Substitutions in an antibody Fv against a DUF1822 domain-containing protein

The target, a DUF1822 domain-containing protein from Cyanophyceae: MSAVTLTDRQIWDELAKLLAPINIDRIATQHLEACNYTIRGYWDSNNKFYEEIALIHPICADLIGRSIGTNLTNNHPNSDWIKLKILLKADLSASKKDLVNDEEDDEIGELTLILDTNLKVIDENWSIDLESPFVIAKIQPN

The starting Fv, numbered sequentially along each chain: VH: QVQLVQSGGGVVQPGRSLKLSCLASGYTSKLKYMNWVKQRPGRGLEWIGRINFDDGETHYNQDFKDRFTISRDKSKNTLYLQMNSLRPEDTAVYYCARNRKFRFADWGQGTLVTVSS VL: DIQMTQSPSTLSASVGDRVTITCKASENVIYLLSWYQQKPGKAPKLLIYGASKLATGVPSRFSGSGSGTDFTLTISSLQPDDFATYYCGQFSSLPFTFGQGTKVEVK

All structures and binding effects here were computed rather than measured, and they may be mistaken.

Round 1 made heavy Arg100Asp/Lys101Arg in CDR-H3. Arg100 had formed a salt bridge with target Glu131, while Lys101 paired with target Asp129 and touched Asp105. What the substitutions produced was essentially unaltered predicted binding, so the starting design remained the parent. Asp100 sat near the like-charged target Asp105, but Arg101 bridged both Asp129 and Glu131, perhaps compensating.

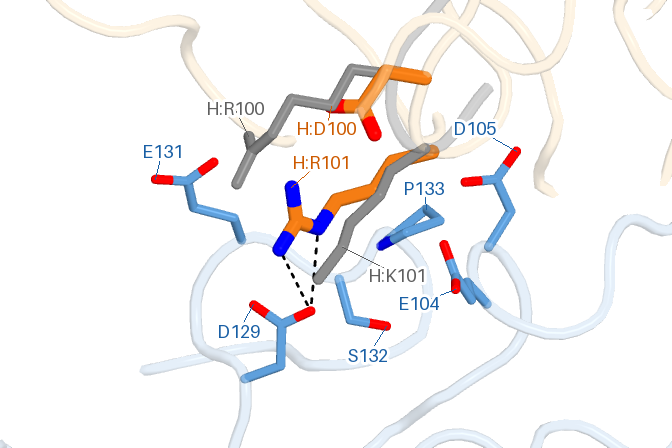
Heavy Arg100Asp/Lys101Arg near target Asp105, Asp129 and Glu131, with old side chains gray, new ones orange and target residues blue. Throughout, dashed lines are the polar contacts of just the one model drawn; the text goes by what most predictions agree on, which may be fewer bonds.

Round 2 combined heavy Lys101Gly with light Phe96Leu in CDR-L3, where Phe96 had rested on target Val100. Edited this way, the Fv was expected to bind far less strongly. No reliable pose emerged, though losing the lysine's pairing with target Asp129 was one plausible cause.

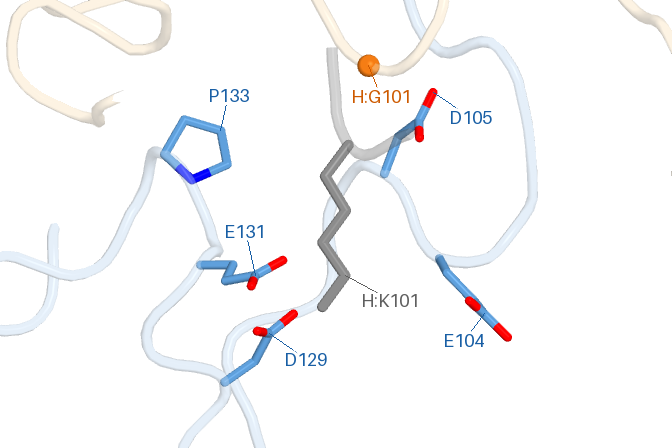
Heavy Lys101Gly near target Asp105, Asp129 and Glu131.

Round 3 tried heavy Phe102Thr with light Glu27Tyr. Phe102, in CDR-H3, had lain against target Asp105 and Phe134, and Glu27, in CDR-L1, had paired with target Lys97. According to the model, the pair likely diminished binding greatly. The variant could not be placed with confidence, leaving open whether lost bulk or lost charge mattered more.

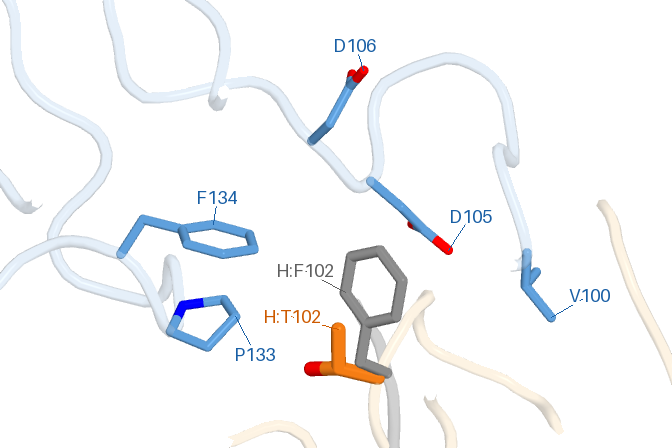
Heavy Phe102Thr, laid onto the parent's pose, near target Asp105 and Phe134.

Round 4 made heavy Arg100Tyr/Phe102Arg, replacing the residues that met target Glu131 and target Asp105 and Phe134, respectively. This variant outperformed the parent in predicted binding and took its place. Tyr100 lay against target Glu131 and hydrogen-bonded to it. Arg102 formed a salt bridge with target Asp106, bonded to the Val100 backbone and leaned on Pro133. Both new side chains combine a packing surface with a polar tip, which probably suited this acidic patch.

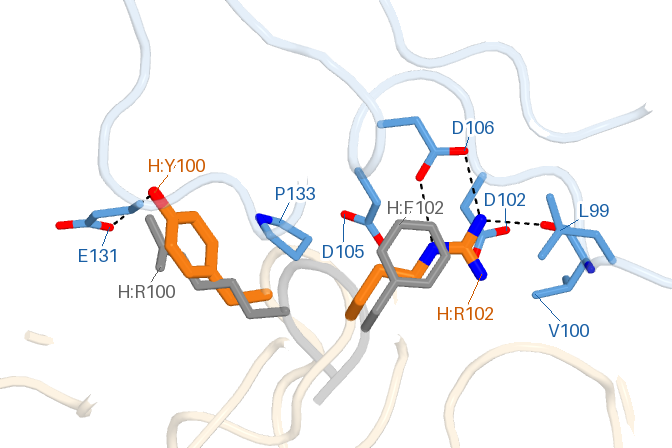
Heavy Arg100Tyr/Phe102Arg near target Val100, Asp106, Glu131 and Pro133.

Round 5 joined heavy Arg102Tyr, removing the bridge to target Asp106, with light Leu33Ala at a CDR-L1 position lacking steady target contact. As modelled, the variant might well bind as tightly as the parent, which was kept. Tyr102 hydrogen-bonded to target Asp106 and packed broadly, including on Pro133 and Phe134, while Ala33 stayed clear. A large hydrogen-bond donor apparently served at 102 even without a charge.

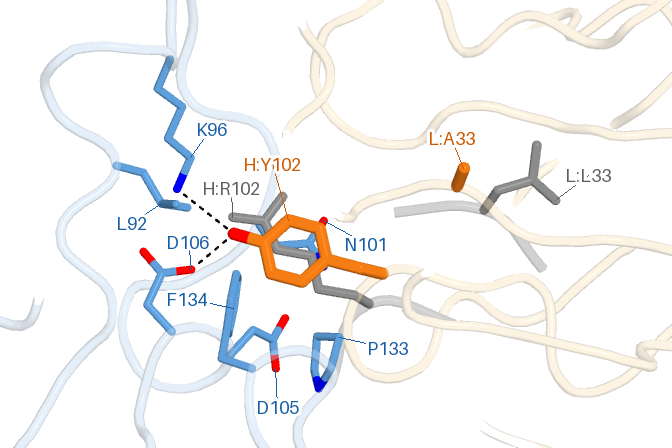
Heavy Arg102Tyr and light Leu33Ala, with target Asp106, Pro133 and Phe134.

Round 6 paired heavy Tyr100His with light Tyr49His, a framework substitution. Both tyrosines had packed against and hydrogen-bonded to target Glu131. The predicted result was weaker binding. His100 only grazed target Asp105, and His49 only grazed Glu131. Heavy Arg103 picked up a salt bridge to that glutamate, seemingly too little to replace the tyrosines.

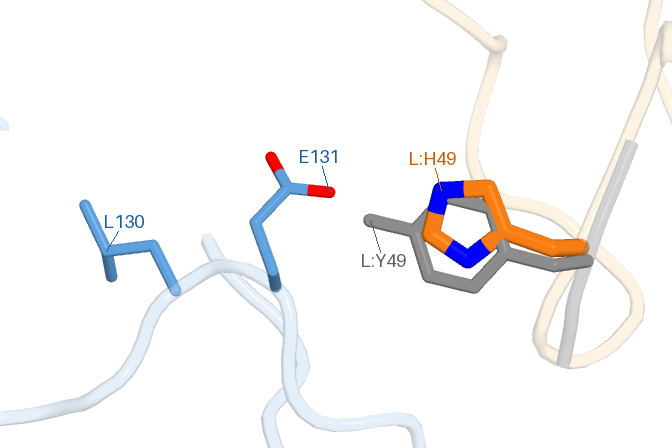
Light Tyr49His near target Leu130 and Glu131.

Round 7 made light Leu32Gly/Tyr49Gly. Leu32, in CDR-L1, had packed on target Phe134, and Tyr49 on target Glu131. With these substitutions, the Fv was predicted to bind much less strongly. Gly32 scarcely reached target Pro133 and Gly49 held no lasting contact, suggesting that this target loop needed side-chain bulk to rest against.

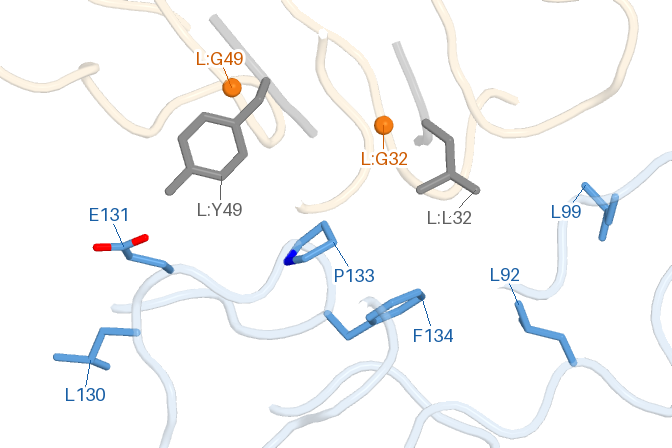
Light Leu32Gly/Tyr49Gly near target Glu131, Pro133 and Phe134.

Round 8 combined heavy Tyr100His with light Tyr49Leu, again replacing the tyrosines on target Glu131. By the model's account, this likely had little effect on binding, and the parent stood. His100 now hydrogen-bonded to target Glu131, while Leu49 brushed Glu131 and Pro133. Only position 49 differed from round 6, so leucine appeared preferable to histidine there, and the tyrosine's hydrogen bond looked dispensable.

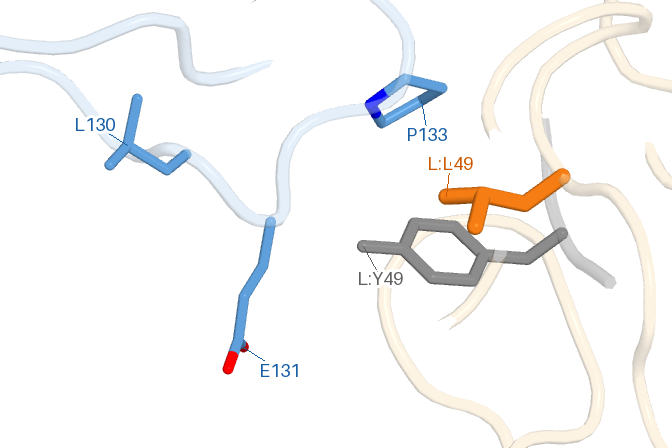
Light Tyr49Leu near target Glu131 and Pro133.

Round 9 tried heavy Arg50Ile with light Lys53Arg. Arg50, in CDR-H2, had paired with target Asp102. Lys53, in CDR-L2, had bonded to the backbone of target Leu130, Ser132 and Val135 and packed on Ser132 and Pro133. The variant's computed binding fell short of the parent's. Arg53 kept the backbone bonds without the packing, and Ile50 hardly met target Val100. Heavy Lys32 switched from target Glu104 to Asp102, perhaps an inadequate substitute for the lost arginine.

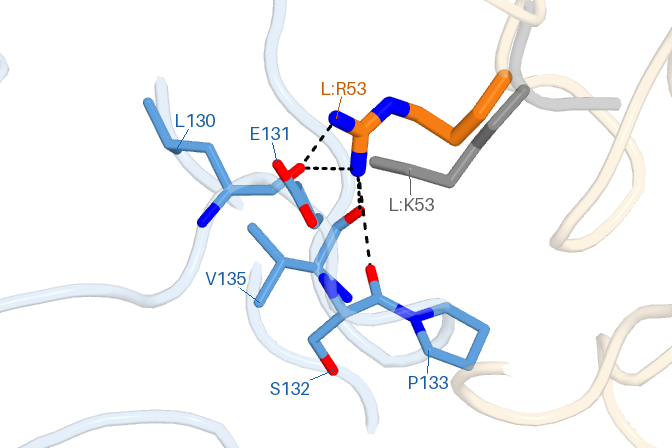
Light Lys53Arg near target Leu130, Ser132 and Val135.

Round 10 made heavy Arg50Asp/Tyr100Asp, at the positions facing target Asp102 and Glu131. On the prediction, this variant might well bind less tightly than the parent. Asp50 made only glancing contact with target Asn101, and Asp100 sat close to target Glu131. Adding acids opposite an acidic surface probably hurt, although round 1 had tolerated Asp100 alongside Arg101.

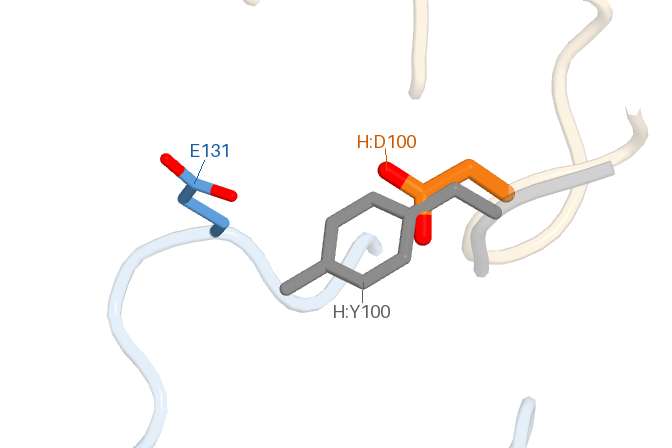
Heavy Tyr100Asp beside target Glu131.

Round 11 combined heavy Arg50Ser, removing the partner of target Asp102, with light Gly50Asn in CDR-L2, where glycine had just skimmed target Pro133. What this produced in the model was far weaker binding. Ser50 packed on target Val100, Asn50 pressed on Pro133, and the pose shifted. The missing salt bridge, crowding by asparagine, or both could have been responsible.

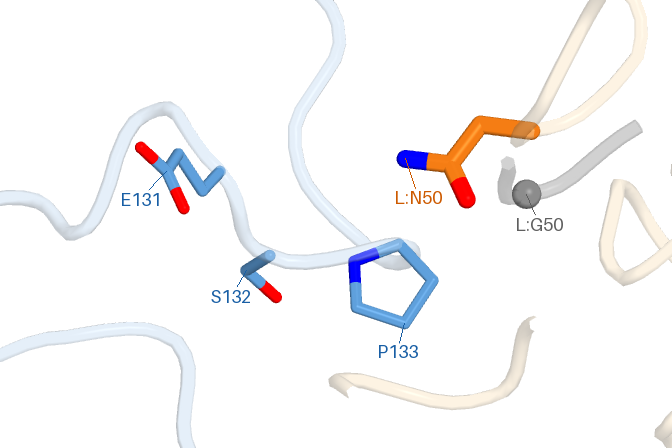
Light Gly50Asn near target Ser132 and Pro133.

Round 12 made light Ile30Arg/Ser92Leu. Ile30, in CDR-L1, had packed on target Leu92, Ser95 and Lys96. Ser92, in CDR-L3, had touched target Lys96 and shared a backbone hydrogen bond with Val100. So edited, the Fv was expected to bind more strongly, and it became the parent. Arg30 still packed on target Leu92 and also bonded to the Asp91 backbone, while light Leu92 settled against target Ser95. The arginine's reach and the leucine's added surface may both have helped.

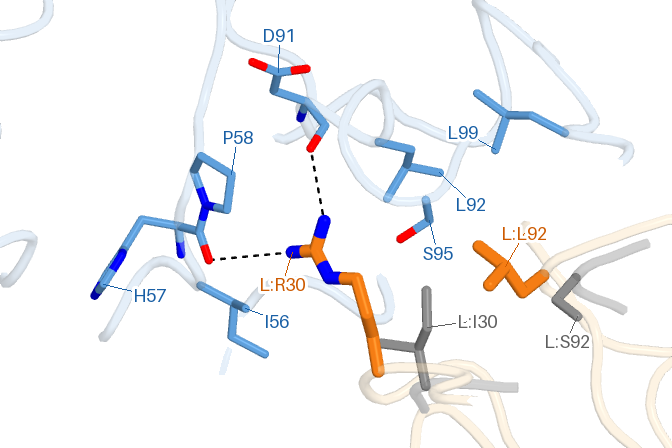
Light Ile30Arg/Ser92Leu near target Asp91, Leu92 and Ser95.

Round 13 made light Tyr31Val/Lys53Thr. Tyr31, in CDR-L1, had rested on target Ile56, and Lys53 had bonded to the backbone of target Leu130 and Val135. The model indicated that the pair likely enhanced binding, and both were carried forward. Val31 packed on target Phe134 as well as Ile56, whereas Thr53 only brushed Val135. A compact hydrophobic group perhaps fitted that nonpolar patch better, and the lysine's bonds appeared expendable.

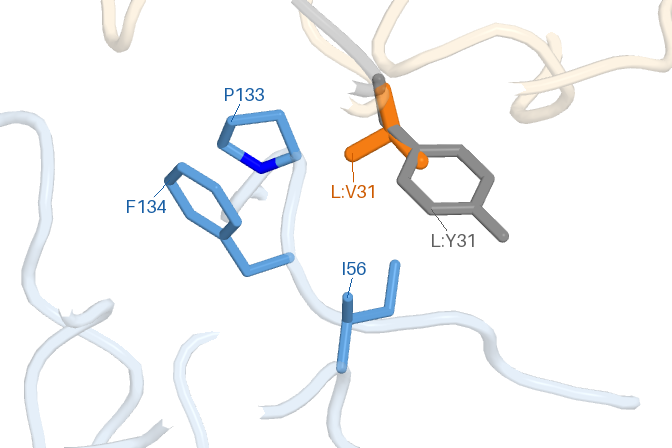
Light Tyr31Val near target Ile56, Pro133 and Phe134.

Round 14 tried heavy Tyr100Ile/Lys101His. Both old residues had packed on target Glu131, with Tyr100 hydrogen-bonding to it and Lys101 bridging to target Asp129. In predicted binding, the variant underperformed the parent. Ile100 scarcely touched target Asp105. His101 kept the packing and bonded to the target Asp105 backbone, but offered Asp129 only a hydrogen bond. Weaker polar pairing with the target's acids was the likely cost.

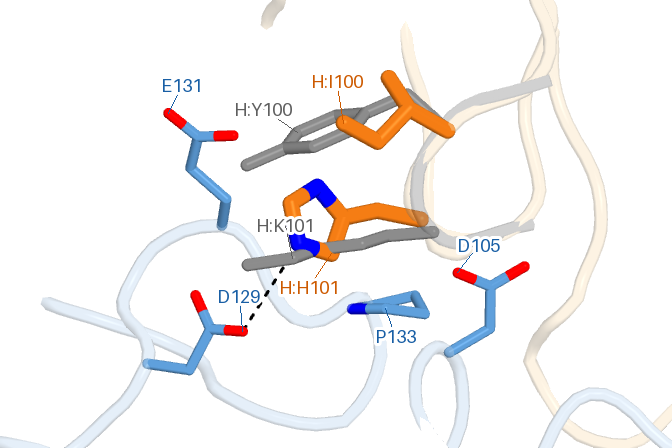
Heavy Tyr100Ile/Lys101His near target Asp105, Asp129 and Glu131.

Round 15 made light Tyr49Ser/Leu92Gln. In this parent, Tyr49 packed on target Pro133 and light Leu92 on target Leu92. As computed, the variant might well bind far less tightly. Ser49 had no steady contact, Gln92 lay against target Leu99 instead, and light Val31 lost target Phe134. As in round 7, a small residue at 49 may have left the target loop unsupported.

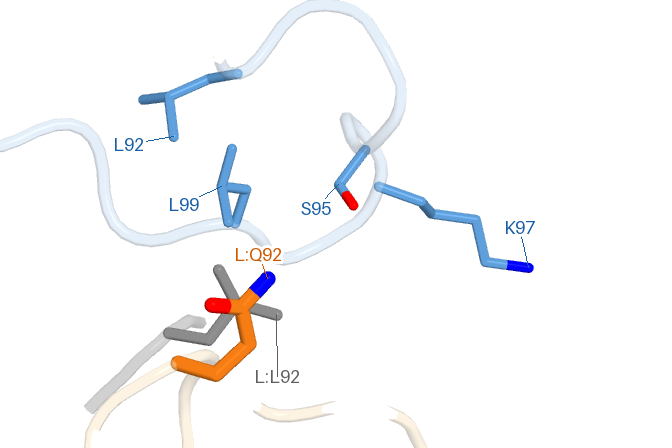
Light Leu92Gln near target Leu92, Ser95 and Leu99.

The best design came from round 13 and carried heavy Arg100Tyr/Phe102Arg and light Ile30Arg/Tyr31Val/Lys53Thr/Ser92Leu. It was predicted to bind far better than the start, with a confidently modelled interface.

Its sequence: VH: QVQLVQSGGGVVQPGRSLKLSCLASGYTSKLKYMNWVKQRPGRGLEWIGRINFDDGETHYNQDFKDRFTISRDKSKNTLYLQMNSLRPEDTAVYYCARNYKRRFADWGQGTLVTVSS VL: DIQMTQSPSTLSASVGDRVTITCKASENVRVLLSWYQQKPGKAPKLLIYGASTLATGVPSRFSGSGSGTDFTLTISSLQPDDFATYYCGQFLSLPFTFGQGTKVEVK

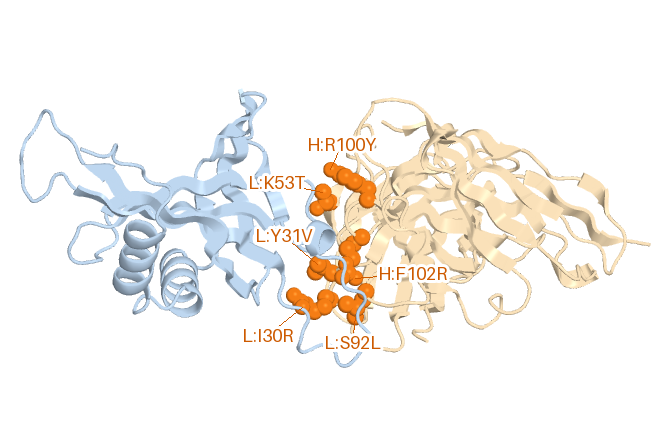
The final complex, with the target pale blue, the Fv pale orange and side chains that differ from the start as orange spheres.

For this target, the predictions favored a heavy chain that met acids with positive charges and hydrogen-bond donors. That meant Lys32 for target Glu104, Arg50 for Asp102, Tyr100 for Glu131, lysine or arginine at 101 for Asp129, and arginine or tyrosine at 102 for Asp106.

On the light chain they favored mostly hydrophobic packing: Val31 and Leu32 against target Ile56, Pro133 and Phe134, tyrosine or leucine at 49 near Pro133, Leu92 on target Leu92, and Leu94 on Val100. Light Arg30 added a bond to the target Asp91 backbone.

They disfavored replacing heavy Arg50, removing the charge at heavy 101, shrinking heavy 102 or light 32 and 49, and possibly enlarging light Gly50. Because substitutions came in pairs, these preferences for single positions remained inferences.